The target is a protein containing a domain like those of translation elongation factor EF-Tu. Its site combines arginine-rich loops with neighboring strands.

Target sequence: MPEEKIGSVFDYFAKIGVAAVRIEEGTLRVGDTIHIKGHTTDFTQQVTSMQIEKQPVEEAKPGDEVGIKVEDRVRRGDKVYKVIE

Starting design, a 92-residue helical minibinder: RAGDEEISREVERILDRYDAALAPVRLELRTGRDPDFERLKSEAFSVFRRYNAELEELVRRYGDSEALRGLHAQMKDEVEELRREIERKERQ

Predicted structure:
């Protein structure tokens, strides 16, 4: 499956299951499929919600720092790829 | 089988404790009015050394593995990124 790196994890809030992701390239939208991969992380999920500064958004672009609800634990430095279909 | 699952549990436990041990450094860096940058770097590396020693014991116990190499790489990358953040803030 083709994938494009879109950003990386810079924080994780375990109590609410949210990854803080900095978007560096491309555009991410609610509904996209992402692959999160790092030294101790490797899973794929759909983006079910995103927030910028605690406000729901449907789209995130380079320079944005977004909260993404994640299905599993992520670590600082994990890379986030958008699965291209 | 059992060894692989045991290694995975140890990796997750160590990373959670490592993150918790680094949290005071990150908090002071983020919120401190006049952070002691040299002390923060020393603390960050002290945490890394402590958990790297624990990792070395796991390698002795279980042998070299992809999971333990991943643990080492994760801990190293986190402390180096934290050092860079400290130095960036020091220059401001």
């Amino acid at each position: 499956m083709p994938e494009e790196k879109i950003g990386s994890v810079f924080d994780y809030f375990a109590k609410i299951g949210v990854a803080a992701v900095r978007i560096e390239e491309g555009t991410l939208r609610v509904g996209d499929t992402i692959h999160i991969k790092g030294h101790t992380t490797d899973f794929t999920q759909q983006v079910t919600s995103m927030q910028i500064e605690k406000q729901p958004v449907e789209e995130a672009k380079p320079g944005d720092e977004v909260g993404i609800k994640v299905e599993d634990r992520v670590r600082r430095g994990d890379k986030v790829y958008k699965v291209i279909e | 089988r059992a060894g692989d699952e045991e290694i995975s549990r140890e990796v997750e436990r160590i990373l959670d404790r490592y993150d918790a041990a680094l949290a005071p450094v990150r908090l002071e860096l983020r919120t401190g009015r006049d952070p002691d940058f040299e002390r923060l770097k020393s603390e960050a590396f002290s945490v890394f050394r402590r958990y790297n020693a624990e990792l070395e014991e796991l390698v002795r116990r279980y042998g070299d593995s992809e999971a333990l190499r991943g643990l080492h790489a994760q801990m190293k990358d986190e402390v180096e990124e934290l050092r860079r953040e400290i130095e960036r803030k020091e220059r401001q």

All structures and binding effects here are computed, not measured. Residues belong to the binder unless assigned to the target, and each mutant is compared with the parent sequence, the best design so far.

Initially, Glu12, Asp16 and Asp19 on helix 1 form salt bridges with target Arg75, and both aspartates also reach target Arg73. Helix 3 lies against target His39.

Q: What do Y18M, L22G and R26P do in helix 1?

A: They are predicted to weaken binding. Tyr18 and Leu22 have no steady target contact, while Arg26 rests against the like-charged target Arg76. The mutant cannot be placed reliably; glycine and proline together may loosen the helix.

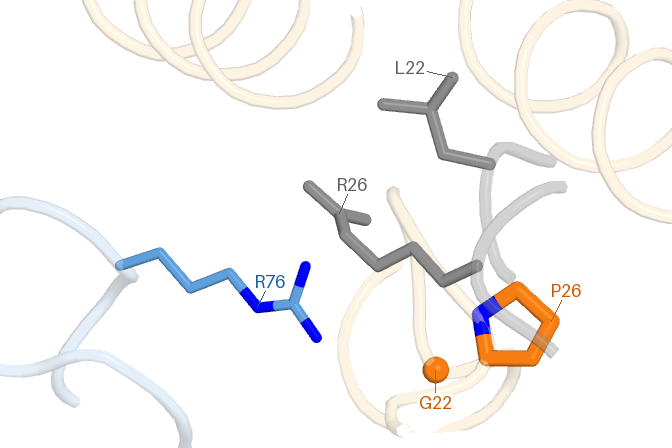
R26P and L22G near target Arg76, with old side chains gray, new ones orange and target residues blue. The close-ups each come from a single predicted structure, whose polar contacts are dashed; the text counts only contacts that most of the models share.

Q: How does a mutant with L15Y, D16N and Q74M fare?

A: Predicted binding is greatly reduced. In the parent sequence, Leu15 touches target Thr40 and Arg75, and Gln74 hydrogen-bonds to the backbone of target Arg76. No dependable arrangement emerges, but methionine cannot replace that bond, and asparagine lacks Asp16's charge.

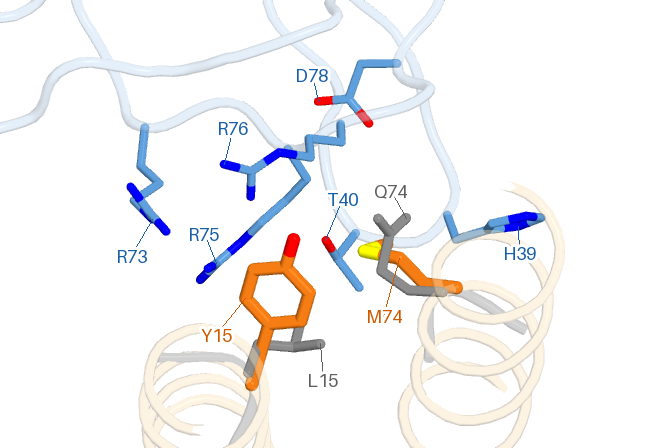
Q74M and L15Y, overlaid on the parent pose, with target His39, Thr40, Arg75 and Arg76.

Q: What follows from L15R, R26K and D77L?

A: They are expected to hurt badly. The mutant's position is uncertain, but Arg15 would bring positive charge toward target Arg75, and leucine cannot keep Asp77's hydrogen bond to target His39.

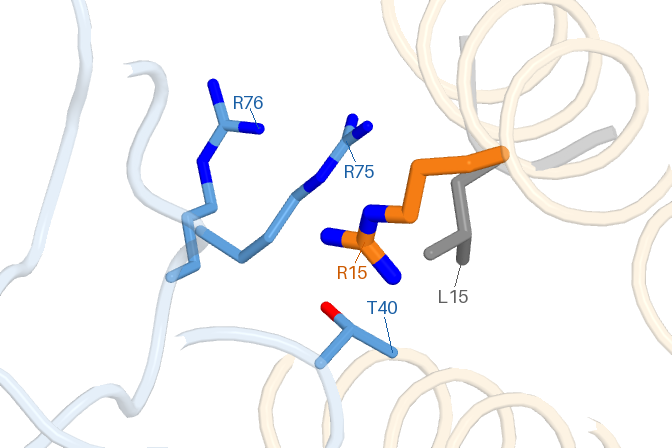
L15R, overlaid on the parent pose, with target Thr40, Arg75 and Arg76.

Q: What about L15E, R26Q and Q74N?

A: These are predicted to destabilize the complex severely, leaving its geometry unresolved. Position 15 may need a nonpolar surface even beside an arginine, and Asn74 may be too short to reach the target backbone.

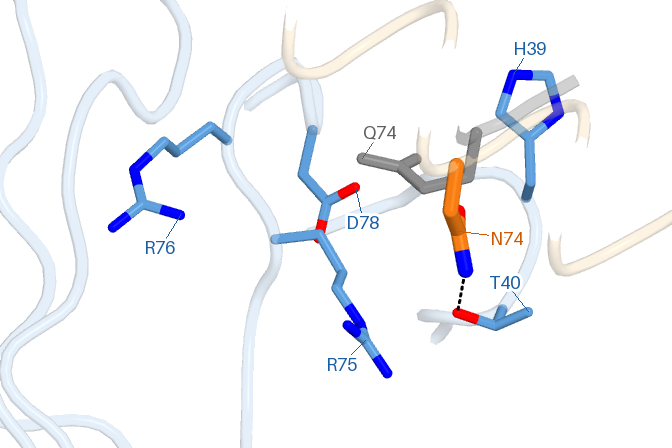
Q74N with target His39, Arg75 and Arg76.

Q: What happens with R26P, L55H, A73G and E81S?

A: Predicted binding is greatly improved, and this mutant becomes the parent sequence. Pro26 removes a positive charge beside target Arg76, plausibly easing repulsion. On helix 3, Gly73 only brushes target His39, and Ser81 grazes target Val9, Phe10, Arg76 and Gly77. His55, on helix 2, makes no lasting contact.

Smaller side chains may let helix 3 settle differently: Gln74 gains a hydrogen bond to the target His39 backbone, Leu82 meets target Arg76, and Glu85 meets target Phe10. No single mutation can take the credit, though proline is evidently tolerable at position 26.

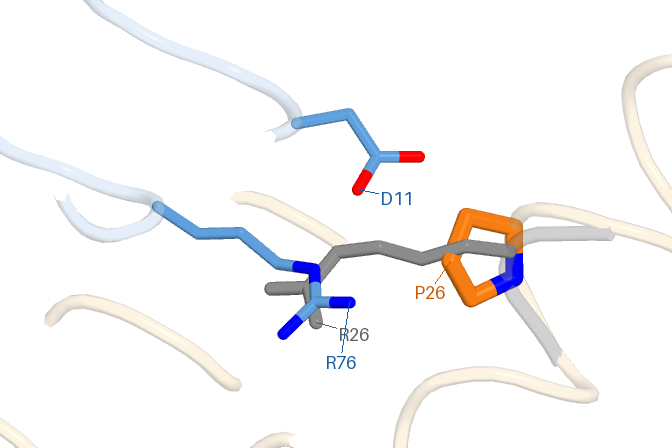
R26P with target Asp11 and Arg76, the old binder overlaid on the new pose.

Q: How do E12D, D19E, L22F and A23L affect the complex?

A: They are predicted to destabilize it greatly. Asp12 still pairs with target Arg75, but Glu19 lacks the bridge Asp19 now makes to target Arg76. Positions 22, 23 and 82 lose touch with that arginine, and Glu78 loses its salt bridge to it. The added bulk may shift the binder.

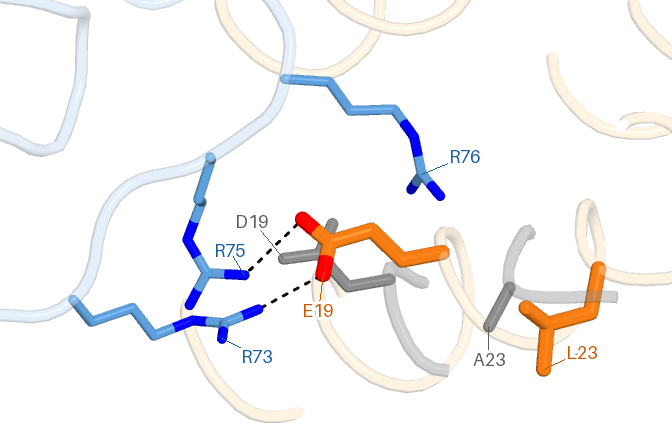
D19E and A23L with target Arg73, Arg75 and Arg76.

Q: What is the effect of L15T, L22E, R30N and S81L?

A: Predicted binding falls sharply, with no trustworthy placement. Arg30, on helix 1, pairs with target Asp11 and leans on target Phe13; asparagine has neither its charge nor its reach. Thr15 offers less nonpolar surface, and Leu81 may crowd the target strands.

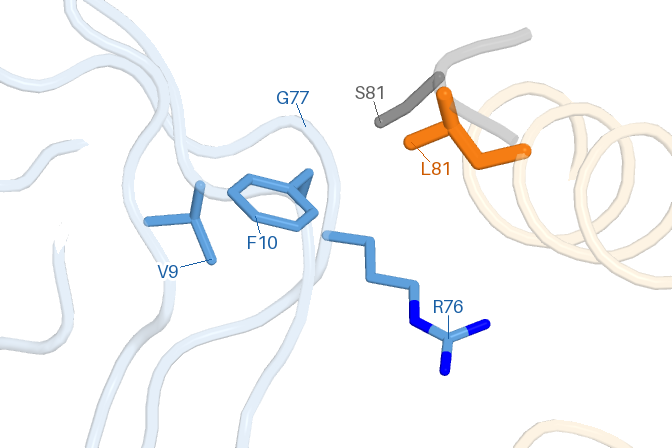
S81L with target Val9, Phe10, Arg76 and Gly77.

Q: And S8K, R30A, E78D and S81E?

A: This set is expected to hurt considerably. Its contacts are uncertain, but Ala30 cannot pair with target Asp11, and Asp78 shortens the acid that lies along target Arg76.

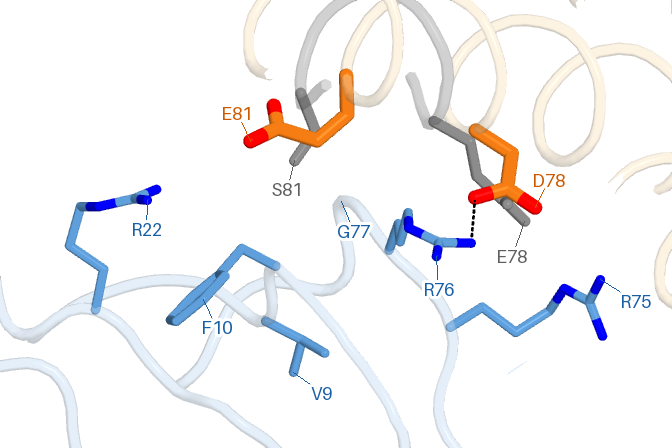
E78D and S81E with target Phe10, Arg76 and Gly77.

Q: How does helix 3 respond to G70H, E78W, L82T and R88Q?

A: Binding is predicted to weaken greatly. His70 and Trp78 hydrogen-bond to the target backbone at His39 and Arg76, respectively. However, Glu78's salt bridge disappears, as does Asp19's to target Arg75, while positions 82 and 88 release target Arg76 and Arg22. The new contacts apparently cannot repay these losses.

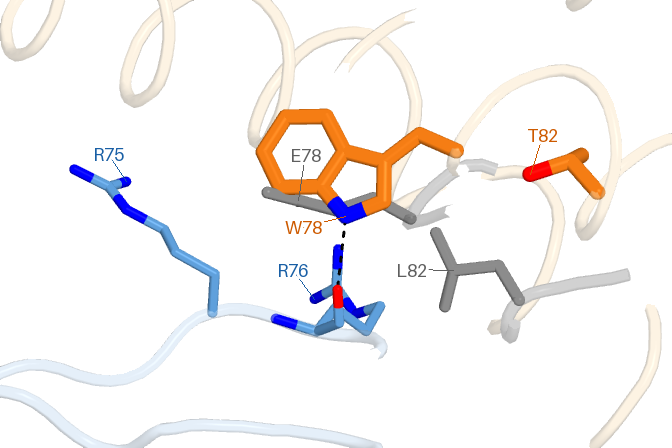
E78W and L82T with target Arg75 and Arg76.

Q: What comes of D16R, D19Q, G70E and G73A?

A: Predicted binding is much reduced, and the binder finds no clear position. Reversing one aspartate's charge and neutralizing the other probably undoes their attraction to target Arg73 and Arg75.

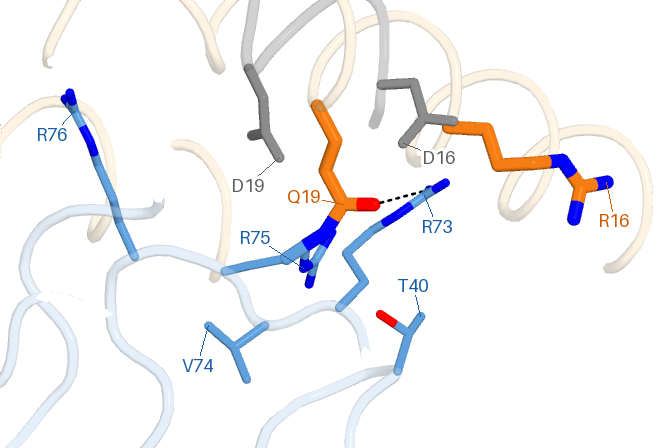
D19Q and D16R with target Arg73, Arg75 and Arg76.

Q: Do D16R, R30E and Q74E help or hurt?

A: They are expected to hurt severely. Although the geometry is unreliable, both reversals would set like charges together: Arg16 by target Arg73 and Arg75, and Glu30 by target Asp11. Glu74 also lacks glutamine's hydrogen-bond donor.

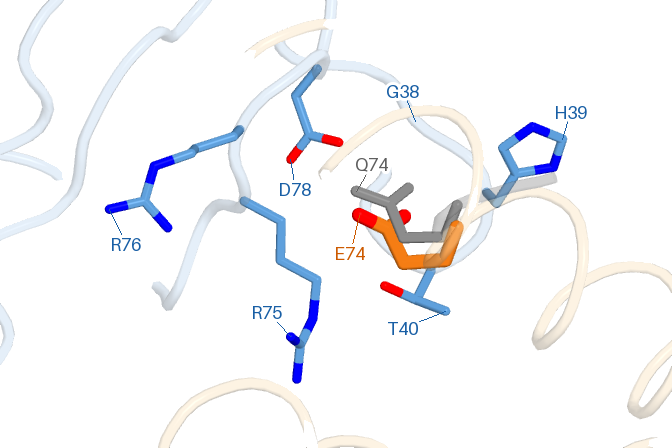
Q74E with target His39, Arg75 and Arg76.

Q: What do Y18M, E57A and L71M, one on each helix, change?

A: They are predicted to strengthen binding and are carried forward. None of these positions steadily touches the target before or after, and Gln74 loses its bond to the target His39 backbone, so the contacts do not explain the gain.

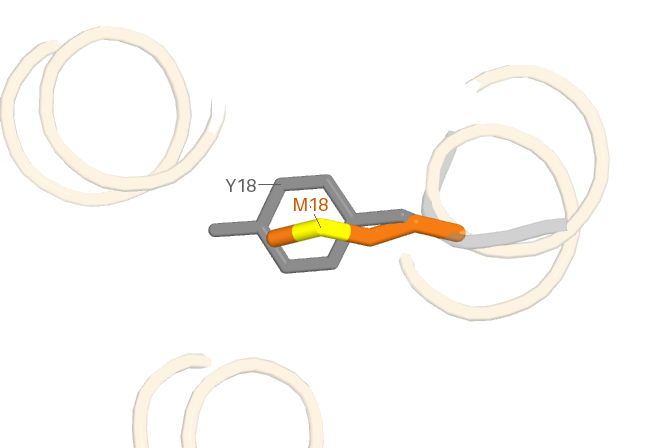
Y18M, with no target residue close enough to draw.

Q: How does the mutant with S8K, R33E and S81T compare?

A: Predicted binding is improved, making it the parent sequence. Ser81 rests on target Arg76, whereas Thr81 fits against target Phe10 and Gly77, perhaps helped by its extra methyl group. Asp19 loses its bridge to target Arg76. Lys8 and the loop residue Glu33 make no steady contact but may still contribute.

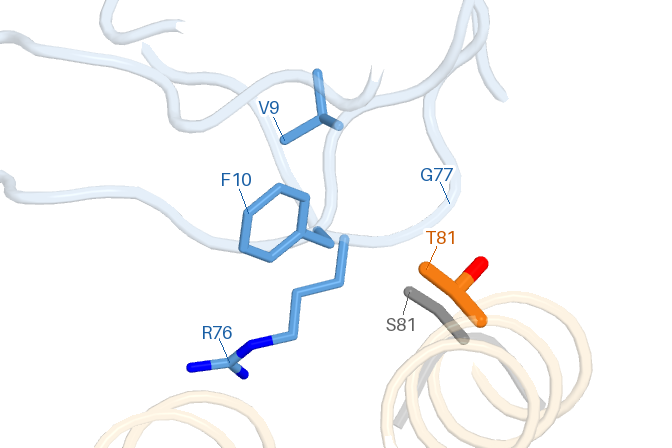
S81T with target Val9, Phe10, Arg76 and Gly77.

Q: What results from E12D, E78Q and L82K?

A: The complex is predicted to be far less stable. Gln78 still touches target Arg76 but forms no salt bridge, and Lys82 replaces leucine's packing there with a like charge. Asp12 gains a bridge to target Arg75, while Asp19 abandons its bridges to target Arg73 and Arg75 for one to target Arg76.

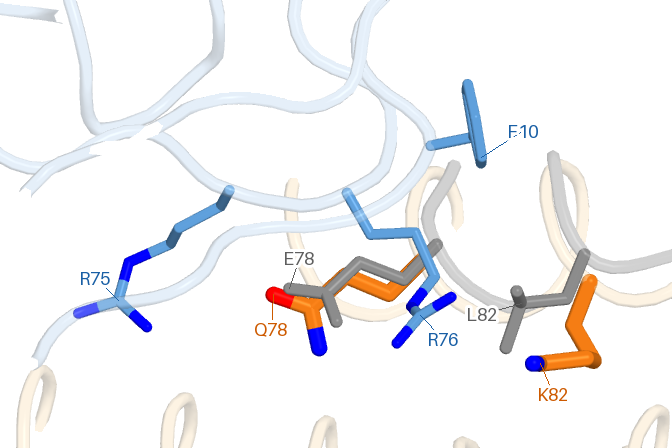
E78Q and L82K with target Phe10, Arg75 and Arg76.

Q: Where do L22G, R69E and E78D lead?

A: Predicted binding drops steeply, with no credible arrangement. Arg69 has no steady contact and Leu22 only skims target Arg76, so a more flexible helix 1 or the shorter reach of Asp78 may be responsible.

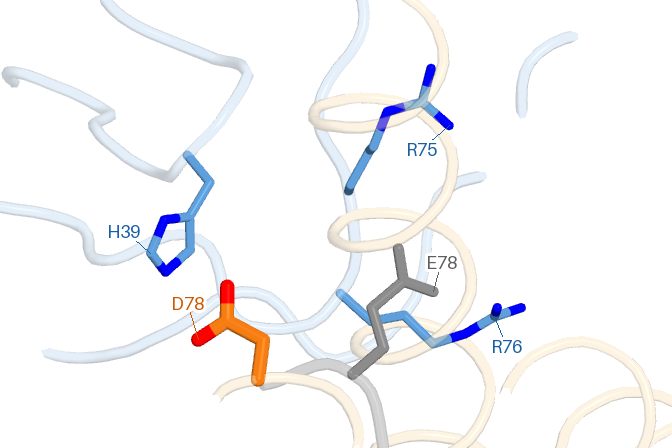
E78D, overlaid on the parent pose, with target His39, Arg75 and Arg76.

Q: What if L22G and E78D come with T81S?

A: Again they are predicted to weaken binding greatly, and placement is uncertain. Serine lacks threonine's methyl for packing near target Phe10. Every mutant altering Glu78 fares poorly, suggesting that its length and charge both matter, although none isolates it.

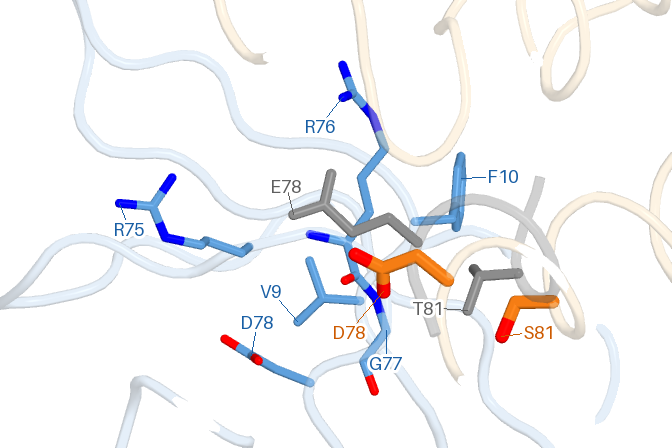
T81S and E78D, overlaid on the parent pose, with target Phe10, Arg76 and Gly77.

The best design carries S8K, Y18M, R26P, R33E, L55H, E57A, L71M, A73G and E81T. Its interface is modelled with confidence, and its predicted binding is far better than the start's.

Final sequence: RAGDEEIKREVERILDRMDAALAPVPLELRTGEDPDFERLKSEAFSVFRRYNAEHEALVRRYGDSEALRGMHGQMKDEVETLRREIERKERQ

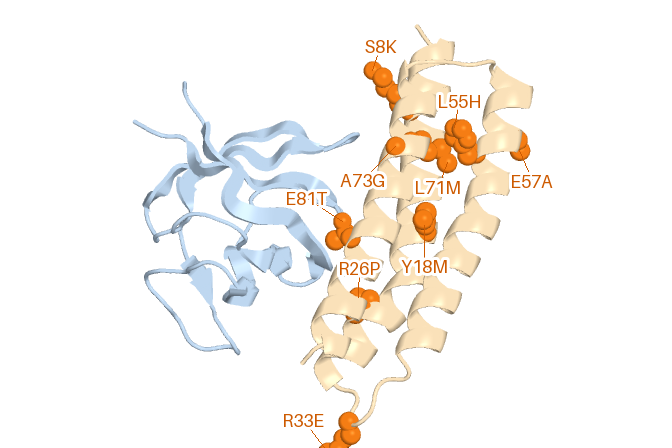
The final complex, with the target pale blue, the binder pale orange and side chains that differ from the start as orange spheres.

Against this target, the predictions favor acids facing the loop arginines: Asp16 and Asp19 for target Arg73 and Arg75, and the longer Glu78 for target Arg76, with nonpolar Leu15 and Leu82 alongside. They favor hydrogen bonds from Gln74 to the target backbone and from Asp77 to target His39. Along the strands, Arg30 and Glu85 complement target Asp11 and Arg22, while compact, uncharged Pro26 and Thr81 rest on target Asp11 and Phe10.

Because mutations come in groups, these preferences are inferences. The predictions argue against positive charge facing the loop arginines, neutralizing the key acids, shortening Glu78, and placing glycine or extra bulk at position 22.